# Shaping a nanobody against ribonuclease HII

Ribonuclease HII is an enzyme that cleaves RNA in RNA–DNA hybrids. The site considered here combines a largely hydrophobic strand with neighboring helices that carry both nonpolar and charged side chains.

Target sequence: MIDLYEYENNLYAQNINYIGGVDEVGRGPLIGPVVASCVVLPKDFILEGLTDSKKLSEKKRDKFYSYIIENALAYGIGIIGPEIIDQVNIYQASKLAMLEAIKQVKEKLPLEHVLIDAMPLDLDIPSTSIIKGDSKSISIAAASVVAKVVRDKMMYDLDLKYPEYGFAKHKGYPTKLHLEKIKEYGLIDGYRKTYGPIKELMEETK

Starting nanobody: QVQLVESGGGLVQPGRSLRLSCAASGYTGRFFYLAWYRQAPGKQRELVASIATFGYITYADSVKGRFTISRDNGKNTVYLQMNSLKPEDTAVYYCNVNASPYWGQGTQVTVSS

The predicted pose of the binder on its target:
């Protein structure tokens, strides 16, 4: 149905070969970092079933992560913690994470074009922002998987440290379970103090 | 091929210090997430410290103020400086880089009088 290579193939036809796909994960959670990735795939890259990370099982995402990391021409990861998120807001923090991921790729190869999921960036190279880009571009889909796996690993580590909150399940998103556990056990280091539910709770316990 | 080699462990008295090192090879990208874990006998592996981009560092509550994670510019090496060691810090310490599924053999830290 959708040709996930359409954007990439159009650029290849213009002799543009180093194409970075960019995506982020973690804007919605109450705790922990936002993570962005930039992935440059080889022209002949094939990974059957690769689509946006939210539609993949965890087991499949982990397999795809390993394959992408091993076969990408370059990749970069930006991780921005809750302190900076609170200082600049989540939109600017996501932008900073994406810019860091792109910077890491530019250190490895002459990046020529960036395909970005939804968010416009001011870059010194050409870029295309694609709404639902992780469903329309193989490069963005790969970036989506990489960012998701990295952030989920950090949430599993948090779950081992604080098993009572359910981070392995909800990944820090404001689910009913998560909000109940915050009320029961309190706040821990890493919560985003400027997010509504956290801010409201902090004001109630003043 | 990803390889992780931990070193710097040993037997020390309470209150003393150790510095752990982790050499990582086989990575094709930049190190964006570096972590130390530990596992005591009969217990689950736990995160001790992590360091990511933009100075994003985390510590386990039990080691905060005593342990410091760091990385070396120009080398594929992450360190854990462990000060004021306690018997409850006794464990095998493992590093991990970039959320790798691969683990090294670890390095034993034993704190006893």
């Amino acid at each position: 149905m959708i040709d996930l290579y359409e954007y990439e193939n159009n650029l290849y036809a213009q002799n543009i070969n180093y194409i970075g796909g960019v995506d982020e994960v973690g804007r919605g959670p109450l705790i922990g970092p936002v993570v962005a990735s930039c992935v440059v795939l080889p022209k002949d890259f094939i990974l059957e079933g690769l689509t946006d990370s939210k539609k993949l099982s965890e087991k499949k995402r982990d397999k795809f992560y390993s394959y992408i990391i091993e076969n990408a021409l370059a990749y970069g990861i930006g991780i921005i913690g809750p302190e900076i998120i609170d200082q600049v807001n989540i939109y600017q923090a996501s932008k900073l994470a994406m810019l860091e991921a792109i910077k890491q790729v530019k250190e490895k190869l002459p990046l020529e074009h960036v395909l970005i999921d939804a968010m416009p960036l001011d870059l010194d190279i050409p870029s295309t922002s694609i709404i639902k880009g992780d469903s329309k571009s193989i490069s963005i889909a790969a970036a989506s998987v990489v960012a998701k796996v990295v952030r989920d690993k950090m949430m599993y580590d948090l779950d081992l440290k604080y098993p009572e909150y359910g981070f392995a399940k909800h990944k820090g998103y404001p689910t009913k379970l998560h909000l109940e556990k915050i009320k029961e056990y309190g706040l821990i280091d890493g919560y985003r103090k400027t997010y509504g539910p956290i801010k409201e709770l902090m004001e109630e316990t003043k | 091929q990803v390889q992780l080699v931990e070193s710097g462990g040993g037997l020390v008295q309470p209150g003393r210090s150790l510095r752990l090192s982790c050499a990582a090879s086989g990575y094709t990208g930049r190190f964006f997430y570096l972590a130390w874990y530990r596992q005591a006998p009969g217990k689950q592996r736990e995160l001790v410290a992590s360091i990511a981009t933009f100075g994003y560092i985390t510590y386990a509550d039990s080691v905060k103020g005593r342990f410091t994670i760091s990385r070396d510019n120009g080398k594929n090496t992450v360190y854990l400086q462990m000060n004021s060691l306690k018997p409850e810090d006794t464990a095998v310490y493992y590093c991990n880089v970039n959320a790798s599924p691969y683990w090294g053999q670890g390095t034993q830290v034993t704190v006893s009088s």

Numbering runs sequentially along each chain, without an antibody scheme. All structures and binding outcomes here are model predictions, not assay measurements. Mutations always refer to the binder, and each design is compared with the working design, the best so far.

## CDR1 and CDR2 against the strand

Design 1 combines Y33F, Y56H and P101G. Binder Y33 rests on target I79 and M154, Y56 on target P33, I79, G81, P82 and M154, and P101 grazes target S66. Predicted binding is much weaker. The nanobody docks differently, with H56 against target Y156 and D157. Histidine may fill the old nonpolar site poorly, though any of the mutations could contribute.

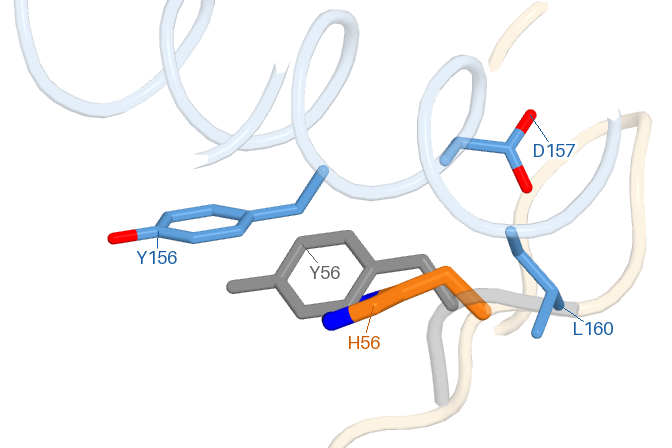
Y56H near target Y156 and D157, with the old binder laid onto the new pose (old side chain gray, new orange, target residues blue). These views use one predicted model apiece and draw its polar contacts as dashes; some don't hold up in repeat predictions, and the text doesn't count them.

Design 2 carries T53V and Y102I. Binder T53 hydrogen-bonds to the backbone of target I79 and packs against target E100, while Y102 brushes target E70. The calculation strongly disfavors the pair and finds no reliable pose. Valine has threonine's shape without its hydroxyl, so losing that hydrogen bond is a plausible cause.

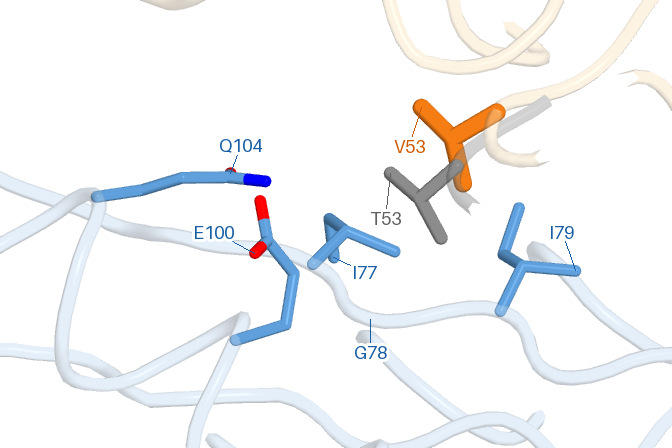
T53V beside target I79 and E100.

In design 3, G29F, Y33M and T53M replace a glycine that skims target Y75, the tyrosine on target I79 and M154, and the threonine bonded to the target strand. It comes out far behind in the prediction, without a dependable placement. Two polar groups disappear while bulk is added, and either change could matter.

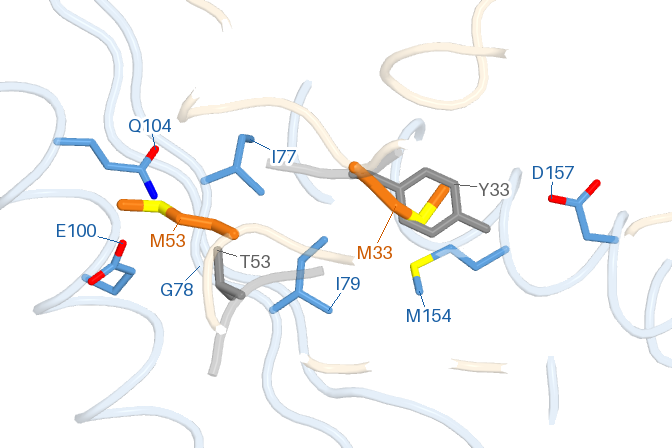
T53M and Y33M, laid onto the earlier pose, near target I79, E100 and M154.

Design 4 brings F32I, Y33I and A52F. Binder F32 lies against target Y75, I77 and V150, while Y33 and A52 both touch target I79. Together the mutations are predicted to be highly deleterious, and the docking is uncertain. Removing two rings and placing one where alanine fitted probably spoils the shape match.

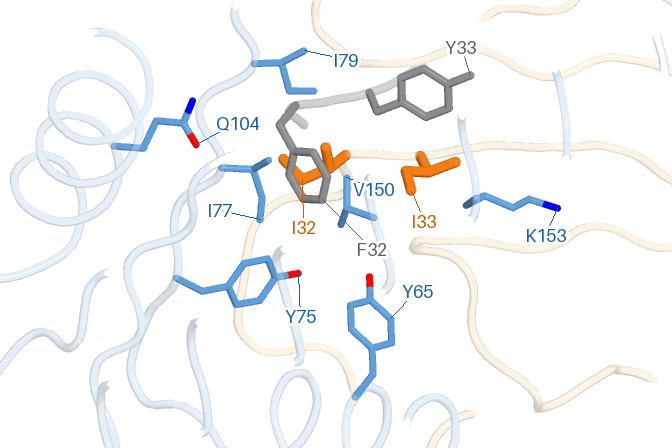
F32I and Y33I among target Y75, I77, I79 and V150.

## The rim around target Y75 and E100

Design 5 pairs G29T with N96L. Binder G29 hardly reaches target Y75, and N96 has no consistent target contact. The design comes out behind in the prediction. T29 packs on target Y75 and hydrogen-bonds to its backbone, while L96 remains unengaged, so the contacts do not explain the loss.

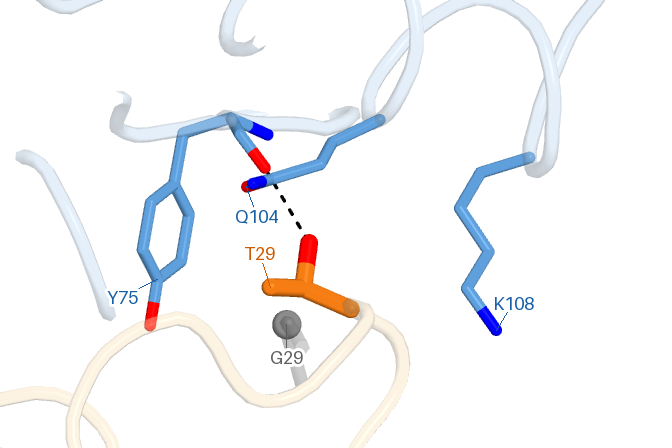
G29T beside target Y75 and K108.

Design 6 changes the same glycine with G29N and adds G55D, at a position without lasting target contact. Predicted binding is stronger, and this becomes the working design. N29 engages target Y75 much as threonine does, D55 finds no steady partner, and F54 leaves target L96. Since designs 5 and 6 share the Y75 contact, it cannot alone explain their opposite outcomes.

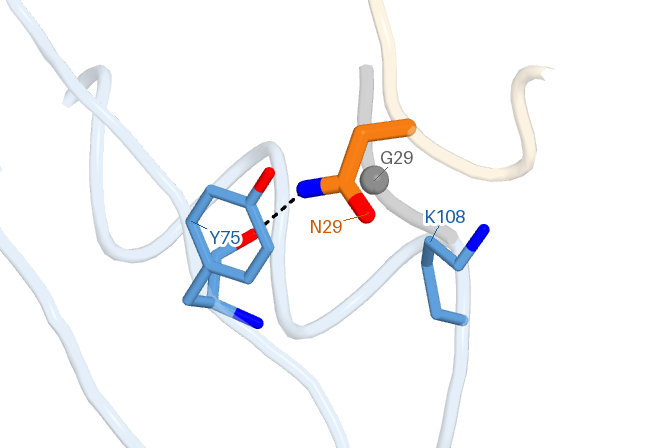
G29N beside target Y75 and K108.

Design 7 introduces T28E and F32I. The backbone of binder T28 bonds to target K108, and F32 packs on target I77 and V150. The pair is predicted to be neutral and is not kept. E28 preserves the backbone bond, and I32 stays on target I77 while trading V150 for Q104. A sizable aliphatic side chain thus seems tolerable at position 32.

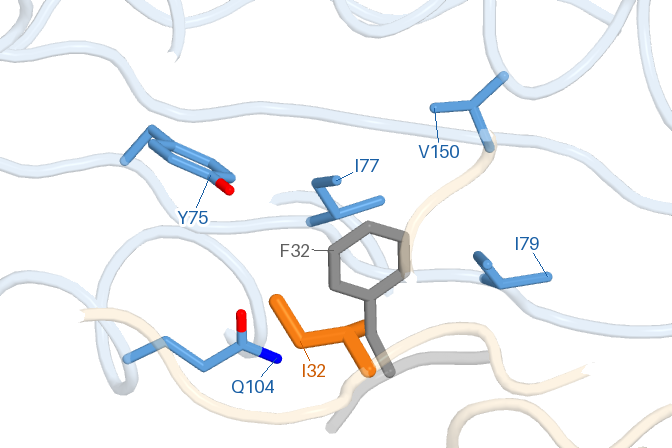
F32I among target I77, Q104 and V150.

Design 8 contains F54Y, Y56P and N96D. Binder F54 contacts target I80, I84 and E100, Y56 covers the patch around target P33 and P82, and N96 grazes target K153. It is heavily disfavored by the calculation, which settles on no convincing complex. Proline removes a broad ring and constrains the backbone, possibly distorting CDR2.

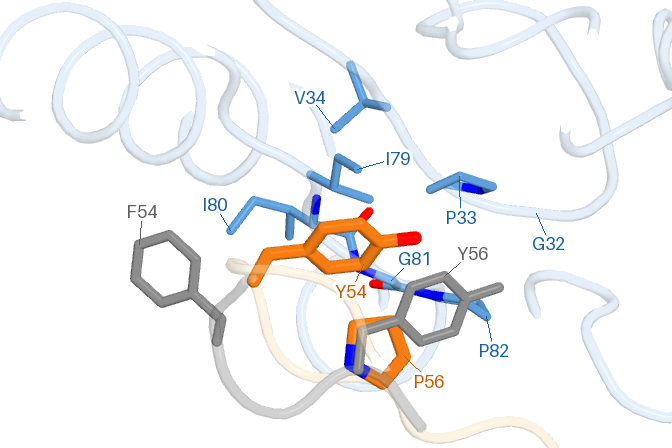
F54Y and Y56P, laid onto the earlier pose, near target P33, I80 and P82.

Design 9 makes R30S and F54N. Binder R30 forms salt bridges with target E100 and E107 but lies near the like charge of target K103, and F54 sits on target I80, I84 and E100. This design comes out ahead in the prediction and becomes the working design.

The pose shifts, leaving S30 free and N54 hydrogen-bonded to the backbone of target I79, a bond T53 gives up. Binder N29 gains a hydrogen bond to target K108, and Y33 gains packing on target K153 and D157. Shorter side chains may let the whole face settle better, even at the cost of salt bridges.

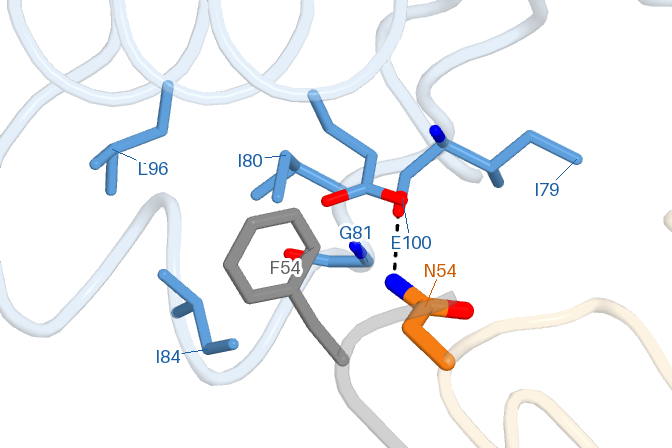
F54N near target I79, I80, I84 and E100.

## The helix face around target M154 and D157

Design 10 combines Y33R and N96F. Binder Y33 now packs on target K153, M154 and D157 and hydrogen-bonds to D157, while N96 only brushes K153. Predicted binding is far weaker, with no trustworthy pose. Arginine could in principle pair with D157, but it would also bring positive charge close to K153.

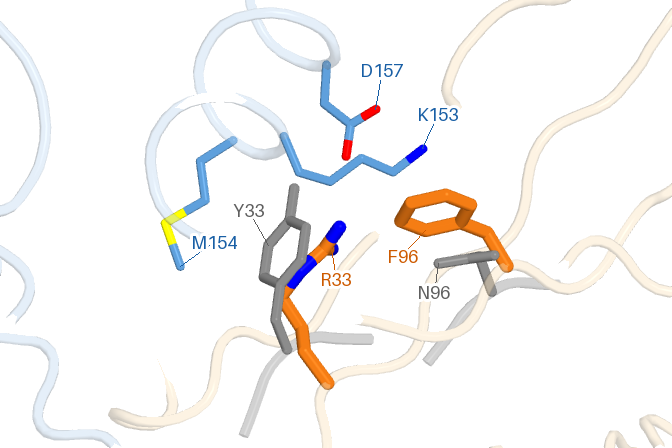
Y33R and N96F, laid onto the earlier pose, near target K153, M154 and D157.

Design 11 carries F32V, T58D and A99E. Binder F32 touches target I77 and V150, T58 target K161, and A99 target Y65 and K153. The set is predicted to be strongly deleterious. D58 forms a salt bridge with target K161, but binder D61 loses its own. V32 no longer reaches target V150, and E99 makes only glancing contacts. The likely result is poorer packing with no net gain in charge pairing.

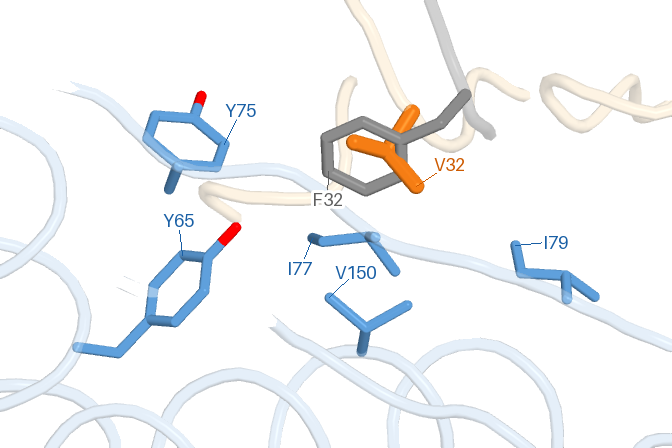
F32V among target I77, I79 and V150.

Design 12 applies Y33F and Y56L to the tyrosine bonded to target D157 and the tyrosine on target P33 and P82. It falls far behind in the prediction. F33 retains only target M154, and L56 touches target P33 and G81. Phenylalanine lacks the hydroxyl that bonds to D157, a plausible cost, although the leucine may share the blame.

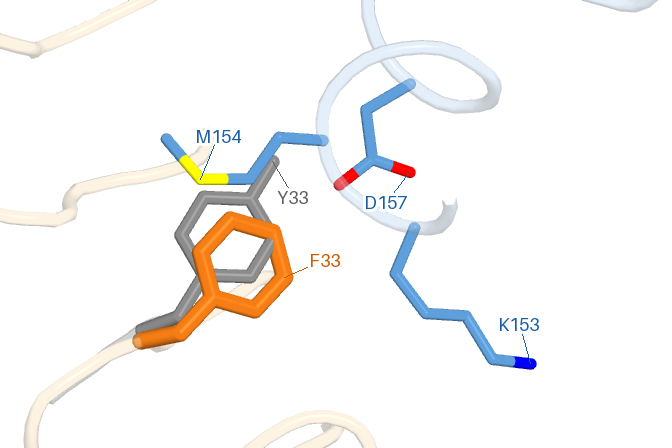
Y33F beside target K153, M154 and D157.

Design 13 changes three aromatics through F32L, Y33H and Y56R. The originals cover target I77 and V150, the helix around target M154, and target P33 and P82, respectively. The calculation disfavors it by a wide margin. The binder moves to another surface, where H33 meets target I16, H113 and P126, and R56 pairs with target E112. This suggests that the rings together help hold it at the original site.

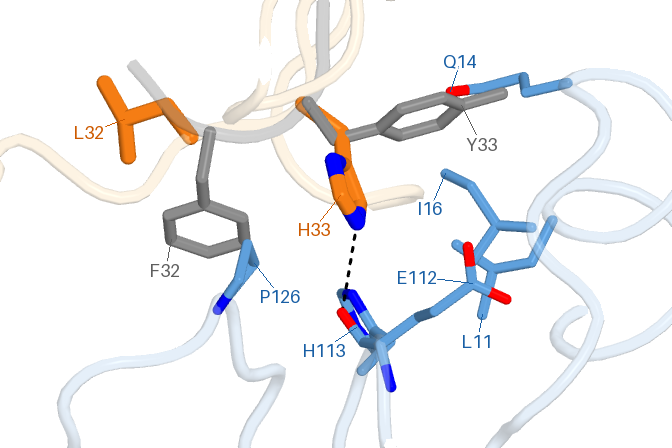
Y33H and F32L near target I16, H113 and P126, with the old binder laid onto the new pose.

## The region around target K161 and the CDR3 contacts

Design 14 introduces T58I, Y59W and S100G. Binder T58 packs on target K161, Y59 bonds to that lysine through its backbone, and S100 has no stable contact. The combination is predicted to be beneficial and becomes the working design.

I58 reaches target L158 as well as K161, W59 keeps the backbone bond, and G100 grazes target Y65. Binder A52, T53 and D55 gain packing, while N54 loses its strand bond and Y33 some helix contact. Isoleucine plausibly suits the leucine and the lysine's hydrocarbon stem, but its effect is not isolated.

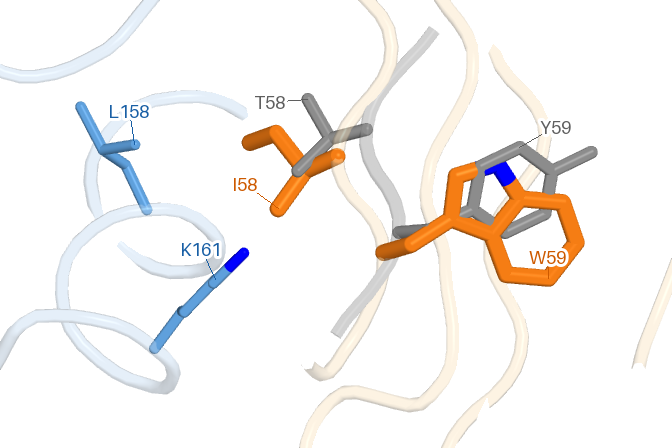
T58I and Y59W beside target L158 and K161.

Design 15 contains W59Y, A99W and Y102K. Binder W59 bonds to target K161, A99 nestles against target V150 and K153, and Y102 packs on and hydrogen-bonds to target E70. Predicted binding is much weaker. K102 gains a salt bridge with E70 and W99 lies on target Y65 and K153, but the pose shifts, costing contacts at binder positions 29, 32, 33 and 59. Tyrosine 59 makes the K161 bond in earlier designs, so the bulky W99 is a likelier cause.

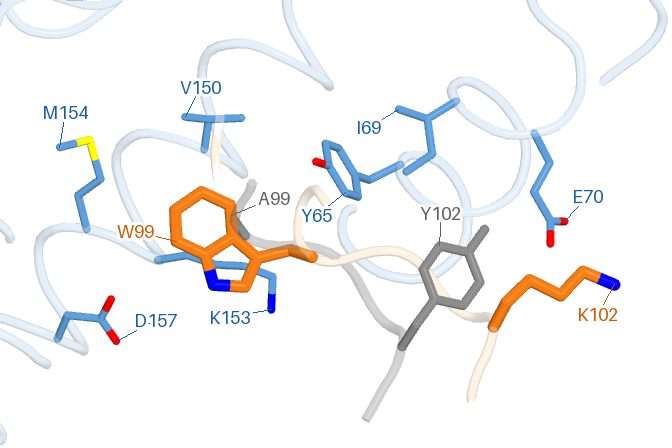
A99W and Y102K near target Y65, E70, V150 and K153.

Design 16 adds charges with Y27K, S50E and N98K. Binder Y27 skims target Y75, S50 skims target D157, and the backbone of N98 bonds to target Y65. It comes out far behind in the prediction, and no pose is well supported. Repulsion between E50 and target D157 is one possible reason.

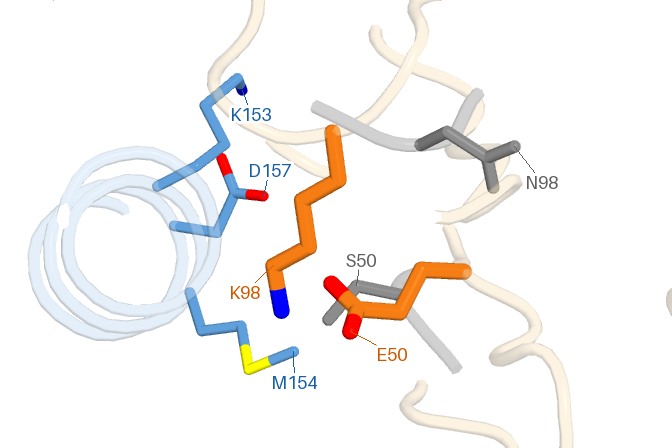
N98K and S50E, laid onto the earlier pose, near target K153 and D157.

Design 17 pairs W59D and A99Q, replacing the tryptophan bonded to target K161 and the alanine against target V150 and K153. The calculation strongly disfavors it. Q99 keeps those neighbors and adds a bond to the V150 backbone, but D59 loses steady contact. As the pose shifts, binder N29 loses both its hydrogen bonds. A larger residue 99 may again be displacing the binder.

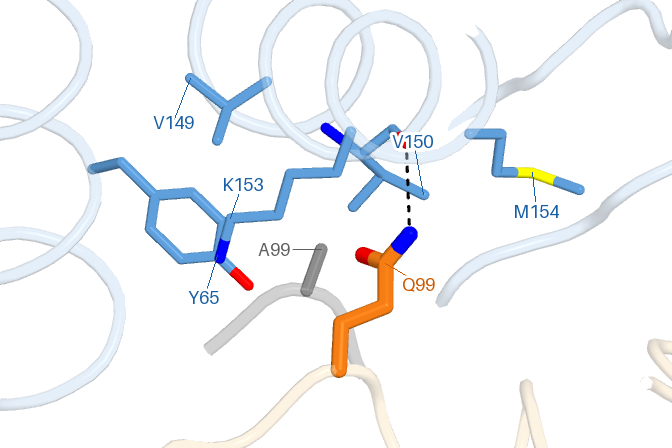
A99Q beside target V150, K153 and M154.

## What the target asks of a binder

Design 14 is the overall best, with a confidently modelled interface and predicted binding far stronger than at the start. It carries G29N, R30S, F54N, G55D, T58I, Y59W and S100G.

Final nanobody: QVQLVESGGGLVQPGRSLRLSCAASGYTNSFFYLAWYRQAPGKQRELVASIATNDYIIWADSVKGRFTISRDNGKNTVYLQMNSLKPEDTAVYYCNVNAGPYWGQGTQVTVSS

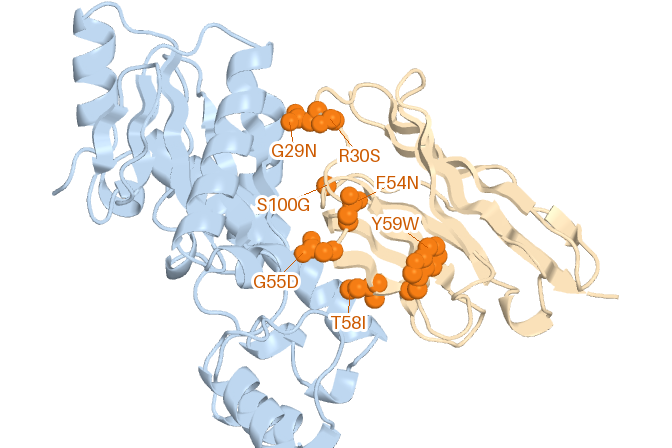
The final complex, with the target pale blue, the binder pale orange and side chains that differ from the start as orange spheres.

Because the mutations come in groups, advice for single positions is inferred. The predictions favor a sizable hydrophobe at binder position 32 against target I77 and V150, tyrosine at 33 to cover target M154 and bond to D157, and tyrosine at 56 over target P33 and P82. Binder framework residues Y37 and L47 also rest on the helix at target D157 and L160.

Around this core, the calculation favors asparagine at binder position 29 for target Y75 and K108, and compact polar residues at 30, 53 and 54. Target K161 is well served by binder I58, the backbone of W59 and a salt bridge from D61. In CDR3, position 99 is best left small, with Y102 bonding to target E70.

The predictions argue against replacing binder tyrosines 33 and 56, enlarging residue 99, or placing an acid beside target D157. A new salt bridge or hydrogen bond appears to be worth little when it comes with a loss of fit across the rest of the interface.